# Substitutions in a minibinder against an archaeal ABM domain-containing protein

The target was an ABM domain-containing protein from Archaea.

Target sequence: MNKAHRKPIPARWYTGMEVMIVVEAKVPHARIKEFQAGYASMRGKPRPLGWRQSLLLQDTEDPELHRLSTTWESQDALDKYRRSTNVPVVIALFRSVGVEPKIHVFQIQERLALAD

Starting binder sequence: ESVYEVMFEYGNEFWRRFREALREYYEARGEEEEGLSEEELEELAEEYYPVFLAFFRRYWEALSRNLSVEEILELALEAFLEWYSD

Predicted complex (target, then binder):
């Protein structure tokens, strides 16, 4: 410990805003039930620190198109999850049915809720 | 592809490469028989990882049209260690 170099860290590099990850791909029709059941199997499992919400969305015009959203309390919380996880669970789920998903990242700028 | 999508996709690899770079930095200093414990290395890496990510973001924004993720990662690790050692 006493040999460790402790350099002052500059001011915070990003805000504490919530982050939403949307992972999307077309899931082959024959594997849609398997995919959706794989997602549902995560119900009740412990969540990583900072995880807030997830939704699995299926497009109404193209039933193969799925978007899986996950909301994290901050970029820092997401980075901590990514440090400890070789392949994100949501990516692994899409790969389990033979597709490579696209990743989209959003900072949540505003949130309106019924309690507002 | 935005920098945040890259950071999401490669997050575990970036962490492993950062920890390795930090370990090698202290091993190269070779000052005493006592090296950093794994616990000490983990604490330092957790403390400074956000600074490394800030370097990565800056280099990505400047160079992603011309360089691969791996090339930018190497530049960011080098920039971090240069900053850290100064």
């Amino acid at each position: 410990m006493n040999k460790a170099h402790r350099k002052p860290i500059p001011a915070r590099w990003y805000t504490g805003m919530e982050v939403m990850i949307v992972v999307e791909a077309k899931v082959p029709h024959a594997r849609i039930k398997e995919f959706q059941a794989g997602y549902a199997s995560m119900r009740g499992k412990p969540r990583p620190l900072g995880w807030r919400q997830s939704l699995l969305l299926q497009d109404t015009e193209d039933p193969e198109l799925h978007r899986l959203s996950t909301t994290w309390e901050s970029q820092d919380a997401l980075d901590k999850y990514r440090r400890s996880t070789n392949v994100p669970v949501v990516i692994a789920l899409f790969r389990s049915v033979g597709v490579e998903p696209k990743i989209h990242v959003f900072q949540i700028q505003e949130r309106l809720a019924l309690a507002d | 592809e935005s920098v945040y999508e890259v950071m999401f996709e490669y997050g575990n690899e970036f962490w492993r490469r950062f920890r390795e770079a930090l370990r090698e930095y202290y091993e190269a200093r070779g000052e005493e028989e006592e090296g950093l414990s794994e616990e000490e290395l983990e604490e330092l890496a957790e403390e400074y990882y956000p600074v490394f990510l800030a370097f990565f973001r800056r280099y990505w924004e400047a160079l992603s049209r011309n360089l691969s993720v791996e090339e930018i990662l190497e530049l960011a690790l080098e920039a971090f260690l240069e900053w850290y050692s100064d």

All structures and outcomes described here were predicted by computation, and binding was never measured.

## Helix 1 and the hydrophobic patch

Design 1 introduced p.Glu5Leu and p.Phe8Met into the starting binder. Glu5 had touched target residues Ile103 to Val105, hydrogen-bonding to the Val105 backbone, while Phe8 had nestled among target Ile21, Leu78, Arg82, Pro88, Ile91 and Ile103. The variant was predicted to bind far more weakly than the starting design, which remained the running best. No reliable binding pose emerged. Flexible methionine may have filled this largely hydrophobic patch less well than a ring.

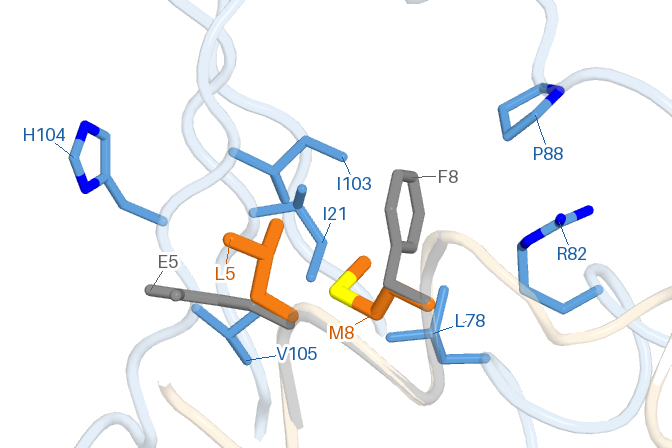
Substitutions p.Phe8Met and p.Glu5Leu, overlaid on the earlier pose near target Leu78 and Ile103, with old side chains gray, new ones orange and target residues blue. Here and below, any dashes link polar atoms that lie close in one sampled model; the description keeps to bonds found in a majority of the models.

Design 2 paired p.Glu5Trp, beside target Val105, with p.Tyr84Asn in helix 3, where tyrosine had touched and hydrogen-bonded to target His5. With these substitutions, predicted binding went down sharply, and both were dropped. The binder could not be placed with confidence, leaving the cause unclear.

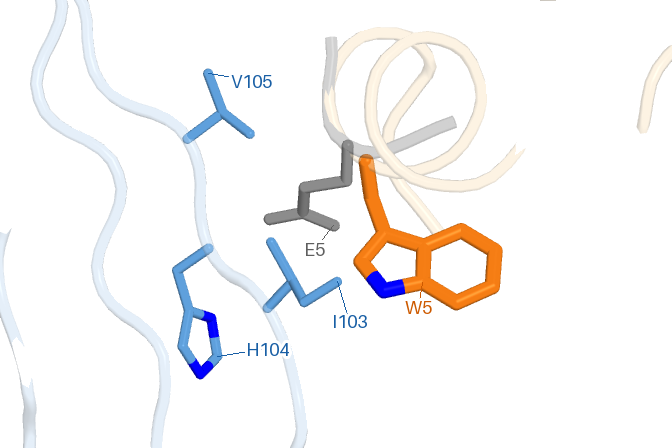
Substitution p.Glu5Trp beside target Ile103, His104 and Val105.

Design 3 combined p.Tyr4Glu and p.Glu5Asp in helix 1 with p.Leu44Gly and p.Glu46Lys in helix 2. Tyr4 and Glu5 had shared target Val105, Leu44 had touched target Ala4 and Arg6, and Glu46 had formed a salt bridge with target Arg83. Of the running best and this variant, the better predicted binder was the running best, by far. The pose was uncertain, but lost packing and repulsion between lysine and arginine were plausible causes.

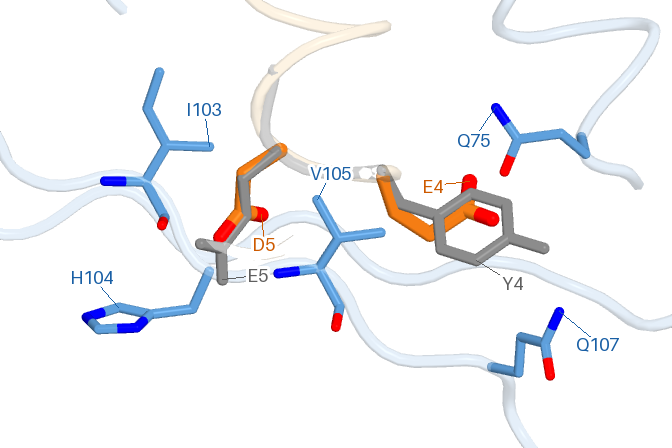
Substitutions p.Glu5Asp and p.Tyr4Glu, overlaid on the earlier pose near target Gln75 and Val105.

Design 4 made p.Phe8Ile at the hydrophobic patch and p.Glu47Trp in helix 2, where glutamate had paired with target Arg6 and touched target Ile9. For this combination, modelled binding got much worse, and neither substitution was kept. No dependable complex was found. Losing the ring, the salt bridge or both could have been responsible.

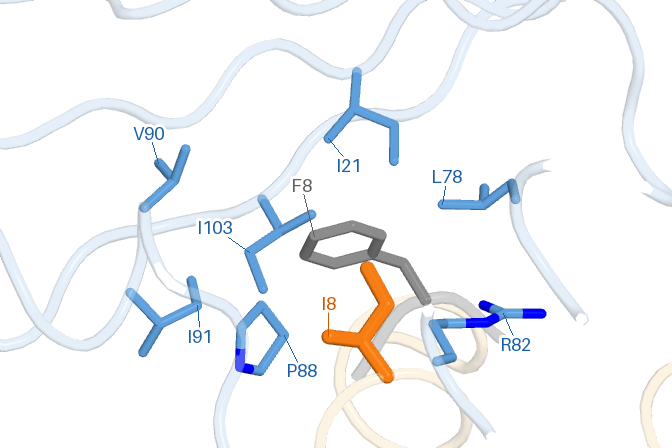
Substitution p.Phe8Ile among target Ile21, Leu78, Pro88 and Ile91.

Design 5 joined p.Phe8Ile, at the same patch, to p.Trp15Tyr, p.Tyr48Gln and p.Ala54Tyr. Trp15 had rested on target Arg83, Tyr48 on target Lys7 and Ile9, and Ala54 on target Trp13. With all four present, the binder's hold was expected to loosen greatly, so the running best stood. The pose was unresolved, and although p.Phe8Ile was again suspect, its effect was never isolated.

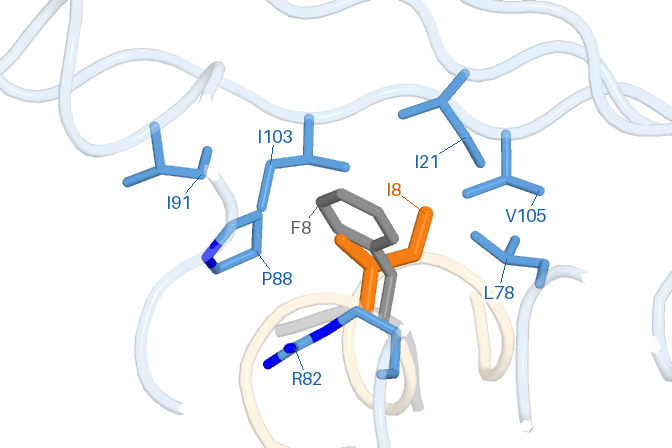
Substitution p.Phe8Ile, overlaid on the earlier pose near target Ile21, Leu78 and Ile103.

Design 6 comprised p.Phe8Tyr, p.Arg19Lys, p.Tyr26Leu and p.Ser85Ala. Phe8 had occupied the patch and Tyr26 had met target Ala4 and His5, whereas Arg19 and Ser85 had no lasting contacts. The variant was predicted to bind more strongly and became the running best, with all four substitutions. Tyr8 kept the contacts of phenylalanine, Leu26 touched target His5, and binder Tyr84 lost a hydrogen bond to that histidine. Tyrosine probably suited the patch because it preserved the ring, but the contacts did not explain the gain.

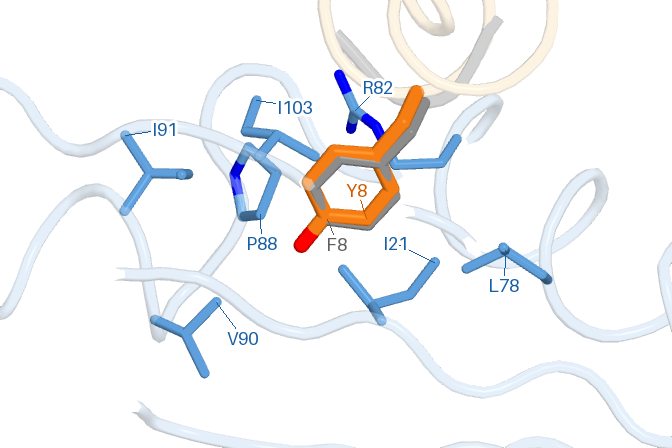
Substitution p.Phe8Tyr among target Ile21, Leu78, Arg82 and Pro88.

## The binding faces of helices 1 and 2

Design 7 shortened two helix 2 side chains through p.Glu46Asp and p.Val51Ala. In the running best, Glu46 had only grazed target Arg83, and Val51 had touched target Ile9 and Trp13. With these substitutions, predicted binding went up, and both were carried forward. Asp46 formed a salt bridge with target Arg83, and Ala51 kept valine's partners. Binder Arg57 and Trp83 gained contacts with target Trp13, although some near the target's N-terminus disappeared. Shorter side chains may have let the helix settle closer.

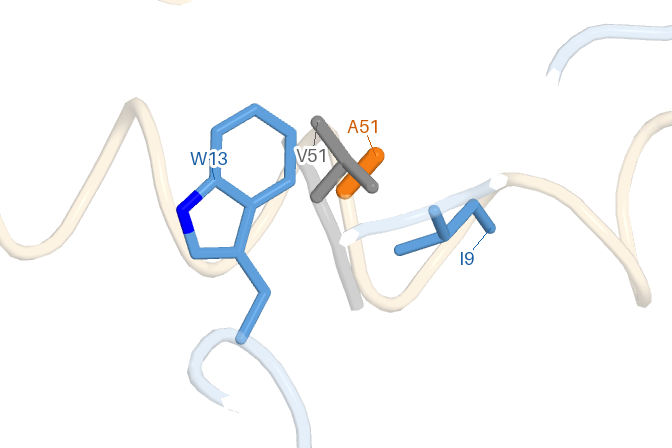
Substitution p.Val51Ala beside target Ile9 and Trp13.

Design 8 made p.Met7Arg and p.Asn12Gln in helix 1. Met7 had brushed target Gln75 and Asp79, while Asn12 had hydrogen-bonded to the target backbone at Arg82 and Arg83 and touched Thr85 and Asn86. Between the running best and the variant, the prediction strongly favored the running best. Arg7 gained a salt bridge to target Asp79, but Gln12 lost target Arg83 and Thr85, and other contacts slipped. Glutamine was perhaps too long to reproduce asparagine's fit.

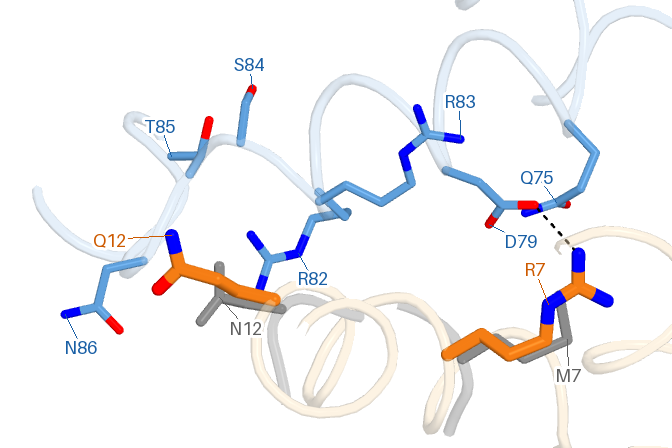
Substitutions p.Asn12Gln and p.Met7Arg near target Asp79, Arg83 and Asn86.

Design 9 combined p.Glu5Ala, facing target Ile103 to Val105, with p.Glu32Arg, at a loop position that had touched target Met1. For this pair, computed binding stayed about where it was, and neither was adopted. Ala5 retained only target Ile103, and Arg32 had no stable partner. The hydrogen bond from Glu5 therefore seemed dispensable.

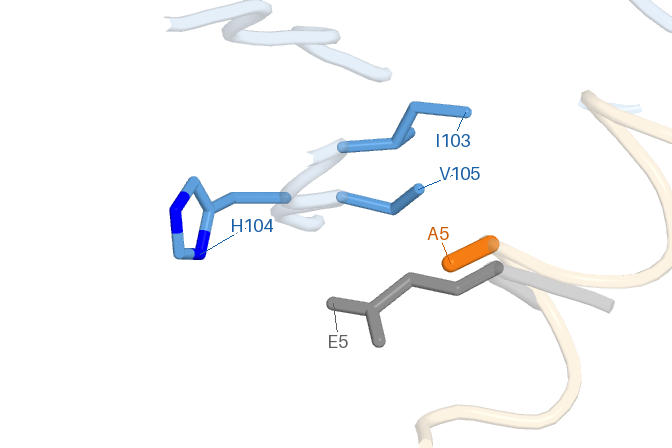
Substitution p.Glu5Ala beside target Ile103, His104 and Val105.

Design 10 introduced p.Trp15Phe in helix 1 and p.Pro50Val in helix 2. Trp15 had lain against target Arg83, and Pro50 against target Tyr14. With both present, the binder's hold was predicted to tighten, making this the running best. Phe15 kept its arginine partner, while Val50 touched target Tyr14 and took over the contact with target Ile9 from binder Ala51. Replacing proline may have steadied the helix and extended its hydrophobic face, though neither substitution was tested alone.

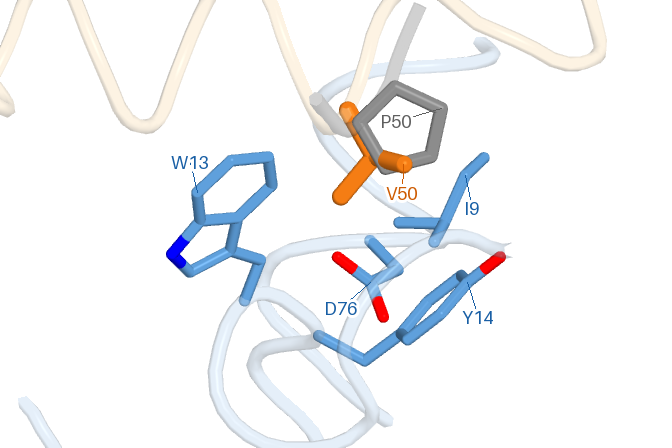
Substitution p.Pro50Val near target Ile9, Trp13 and Tyr14.

Design 11 carried p.Tyr8Trp, p.Tyr10Trp, p.Asn12Leu and p.Glu40Ile. Tyr8 had filled the patch, Tyr10 had grazed target Arg82, Asn12 had bonded to the target backbone, and Glu40 had no regular partner. The variant was predicted to bind more weakly than the running best and was set aside. Both tryptophans kept the earlier contacts, and Ile40 skimmed target Asn2. Leu12 still packed, but its nonpolar side chain could not hydrogen-bond to target Arg83, a possible reason for the decline.

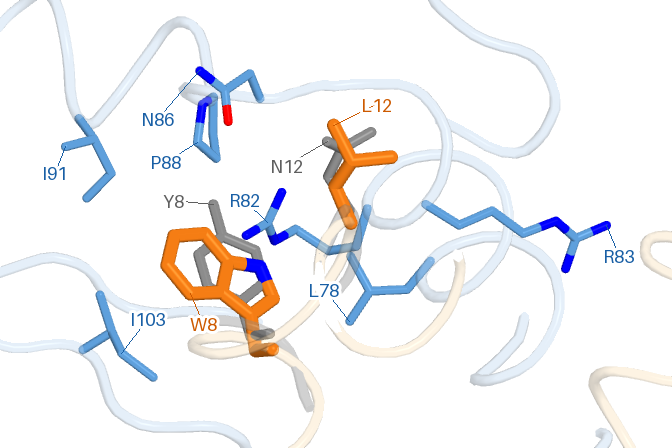
Substitutions p.Tyr8Trp and p.Asn12Leu near target Arg82, Arg83 and Pro88.

## Helix 3, the loop and the helical contacts

Design 12 paired p.Glu9Leu in helix 1 with p.Ala76Gly in helix 3. The Glu9 backbone had hydrogen-bonded to target Arg82, while Ala76 had no persistent target contact. With these substitutions, predicted binding fell steeply, and both were discarded. Leu9 kept the bond and reached target Ile91 and Ile103, while binder Glu5 lost target His104 and Val105. Design 9 had tolerated that loss, so the contacts offered little explanation.

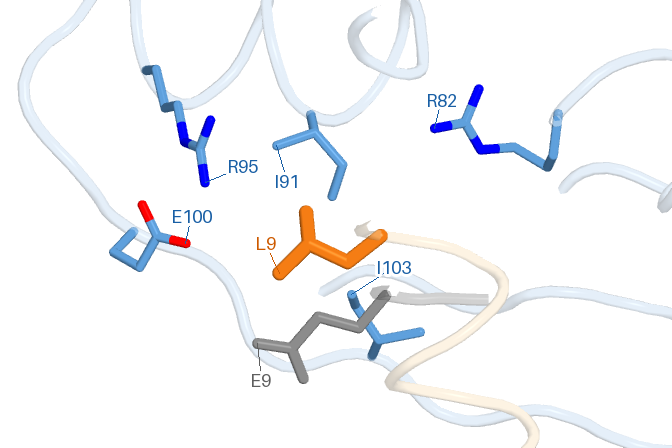
Substitution p.Glu9Leu near target Arg82, Ile91 and Ile103.

Design 13 combined p.Ala76Gly with p.Glu34Gly in the loop. Neither original residue had consistently touched the target in the running best. Of the two designs, the running best remained much the better predicted binder. The variant shifted its pose, gaining contacts with target Met1 and Thr85 but losing hydrogen bonds to target Val105 and Lys7. Because designs 12 and 13 shared p.Ala76Gly, destabilization of helix 3 by glycine was a reasonable but unproven inference.

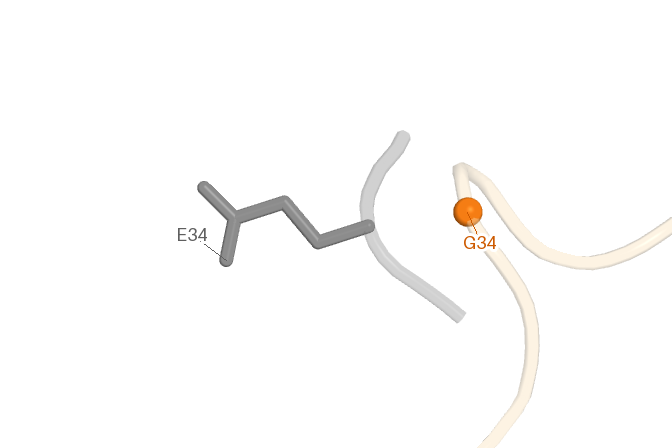
Substitution p.Glu34Gly, with the old binder overlaid on the new pose and no target residue near enough to draw.

Design 14 made p.Leu53Asn in helix 2 and p.Trp83Asp in helix 3. Leu53 had leaned on target Asp79, and Trp83 had spanned target Lys7, Pro8, Ile9 and Trp13. For this pair, modelled binding got far worse, and the running best was retained. No trustworthy pose remained. Small polar side chains probably could not replace the lost hydrophobic surface.

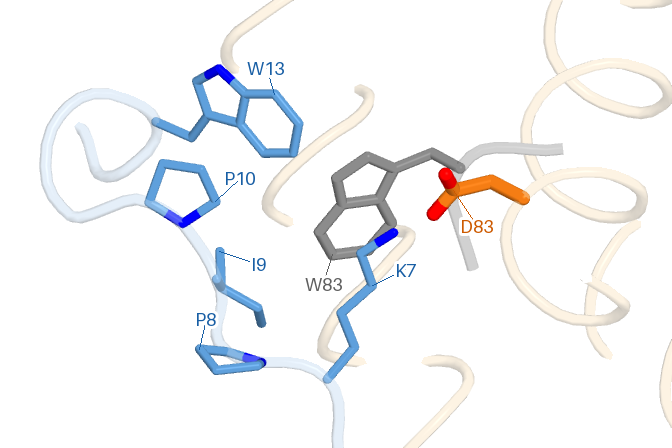
Substitution p.Trp83Asp, overlaid on the earlier pose near target Lys7, Pro8, Ile9 and Trp13.

Design 15 introduced p.Glu32Gln and p.Tyr84Met. Glu32 by then had no steady partner, while Tyr84 had touched target His5 and bonded to its backbone. With both substitutions present, the binder's hold was expected to stay much the same, and neither was kept. Gln32 remained free, Met84 merely brushed target Lys7, and binder Leu44 picked up target Met1. The histidine contact apparently mattered little.

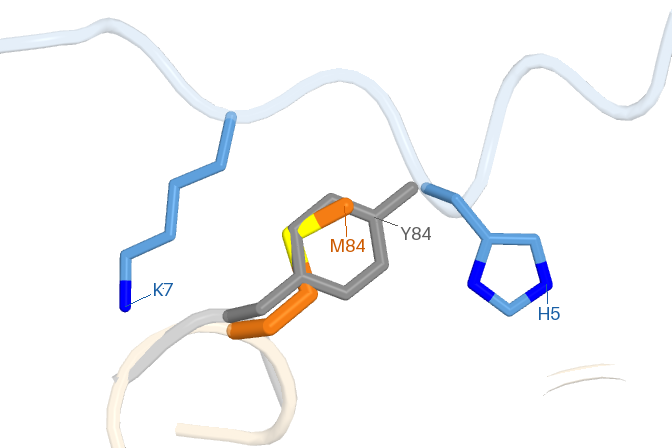
Substitution p.Tyr84Met near target His5 and Lys7.

## Around target Asp79 and the interface rim

Design 16 combined p.Asn12Asp and p.Leu53Tyr. Asn12 had bonded to the target backbone at Arg82 and Arg83, and Leu53 had contacted target Asp79. The variant was predicted to bind far more weakly than the running best and was dropped. Asp12 traded those hydrogen bonds for a salt bridge with target Arg82, and Tyr53 scarcely reached target Gln75 and Asp79. Aspartate lacks asparagine's hydrogen-bond-donating amide, which may have mattered alongside the poorer packing at binder position 53.

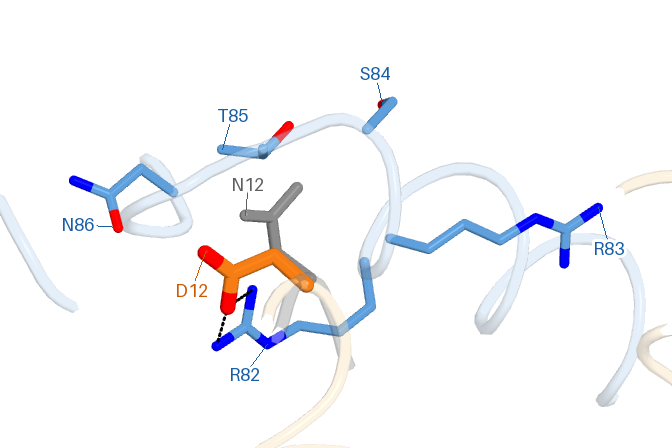
Substitution p.Asn12Asp beside target Arg82 to Asn86.

Design 17 made p.Tyr4Gln and p.Met7Asn in helix 1. Tyr4 had bridged target Gln75 and Val105, and Met7 had lightly touched target Gln75 and Asp79. Between the two designs, the running best was the better predicted binder by a wide margin. Gln4 kept only target Val105, Asn7 grazed target Arg82, and binder Asn12 and Arg57 lost hydrogen bonds. The smaller polar residues may have seated helix 1 less securely.

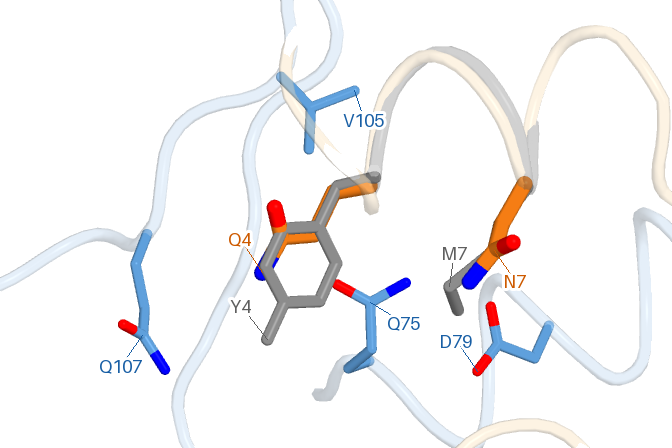
Substitutions p.Tyr4Gln and p.Met7Asn near target Gln75, Asp79 and Val105.

Design 18 paired p.Glu33Gly in the loop with p.Glu43Lys in helix 2. Neither glutamate had made sustained contact with the target. With these substitutions, predicted binding stayed roughly level, and the running best was unchanged. The new residues also lacked steady partners, which probably explained the tolerance.

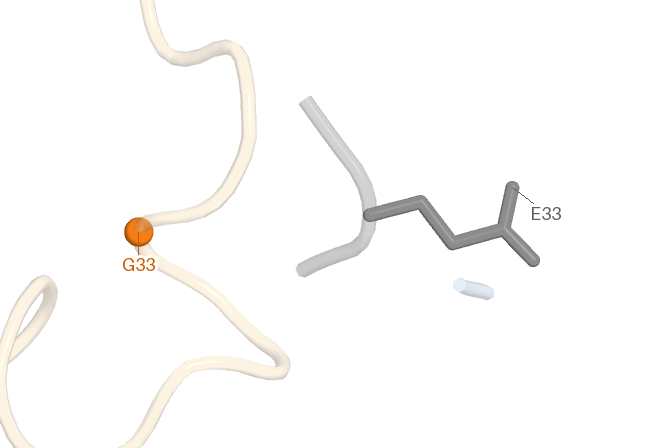
Substitution p.Glu33Gly, with the old binder overlaid on the new pose and no target residue near enough to draw.

## The whole interface

The overall best was design 10, predicted to bind far better than the starting binder through a confidently modelled interface. It carried p.Phe8Tyr, p.Trp15Phe, p.Arg19Lys, p.Tyr26Leu, p.Glu46Asp, p.Pro50Val, p.Val51Ala and p.Ser85Ala.

Final binder sequence: ESVYEVMYEYGNEFFRRFKEALREYLEARGEEEEGLSEEELEELADEYYVAFLAFFRRYWEALSRNLSVEEILELALEAFLEWYAD

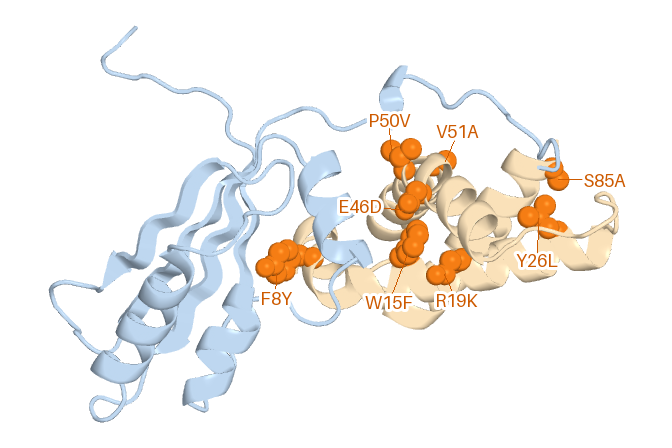
The final complex, with the target pale blue, the binder pale orange and side chains that differ from the start as orange spheres.

Because substitutions always came in groups, the preferences at single positions remained inferences. In binder helix 1, the predictions favored an aromatic ring at position 8, tyrosine in the best design, for the patch around target Ile21, Leu78 and Ile91. They also favored Tyr4 against target Gln75 and Val105, and the short amide of Asn12 against the target backbone. Target Arg83 was well served by aromatic binder Phe15 and acidic Asp46. The surface around target Ile9 and Trp13 suited compact binder Val50, Ala51 and Ala54 alongside aromatic Tyr48 and Trp83.

The predictions disfavored designs that removed the ring at binder position 8, replaced Asn12 or Leu53, put smaller polar residues at positions 4 or 83, or placed glycine at position 76. A new salt bridge did not rescue designs that also lost packing and hydrogen bonds to the target backbone.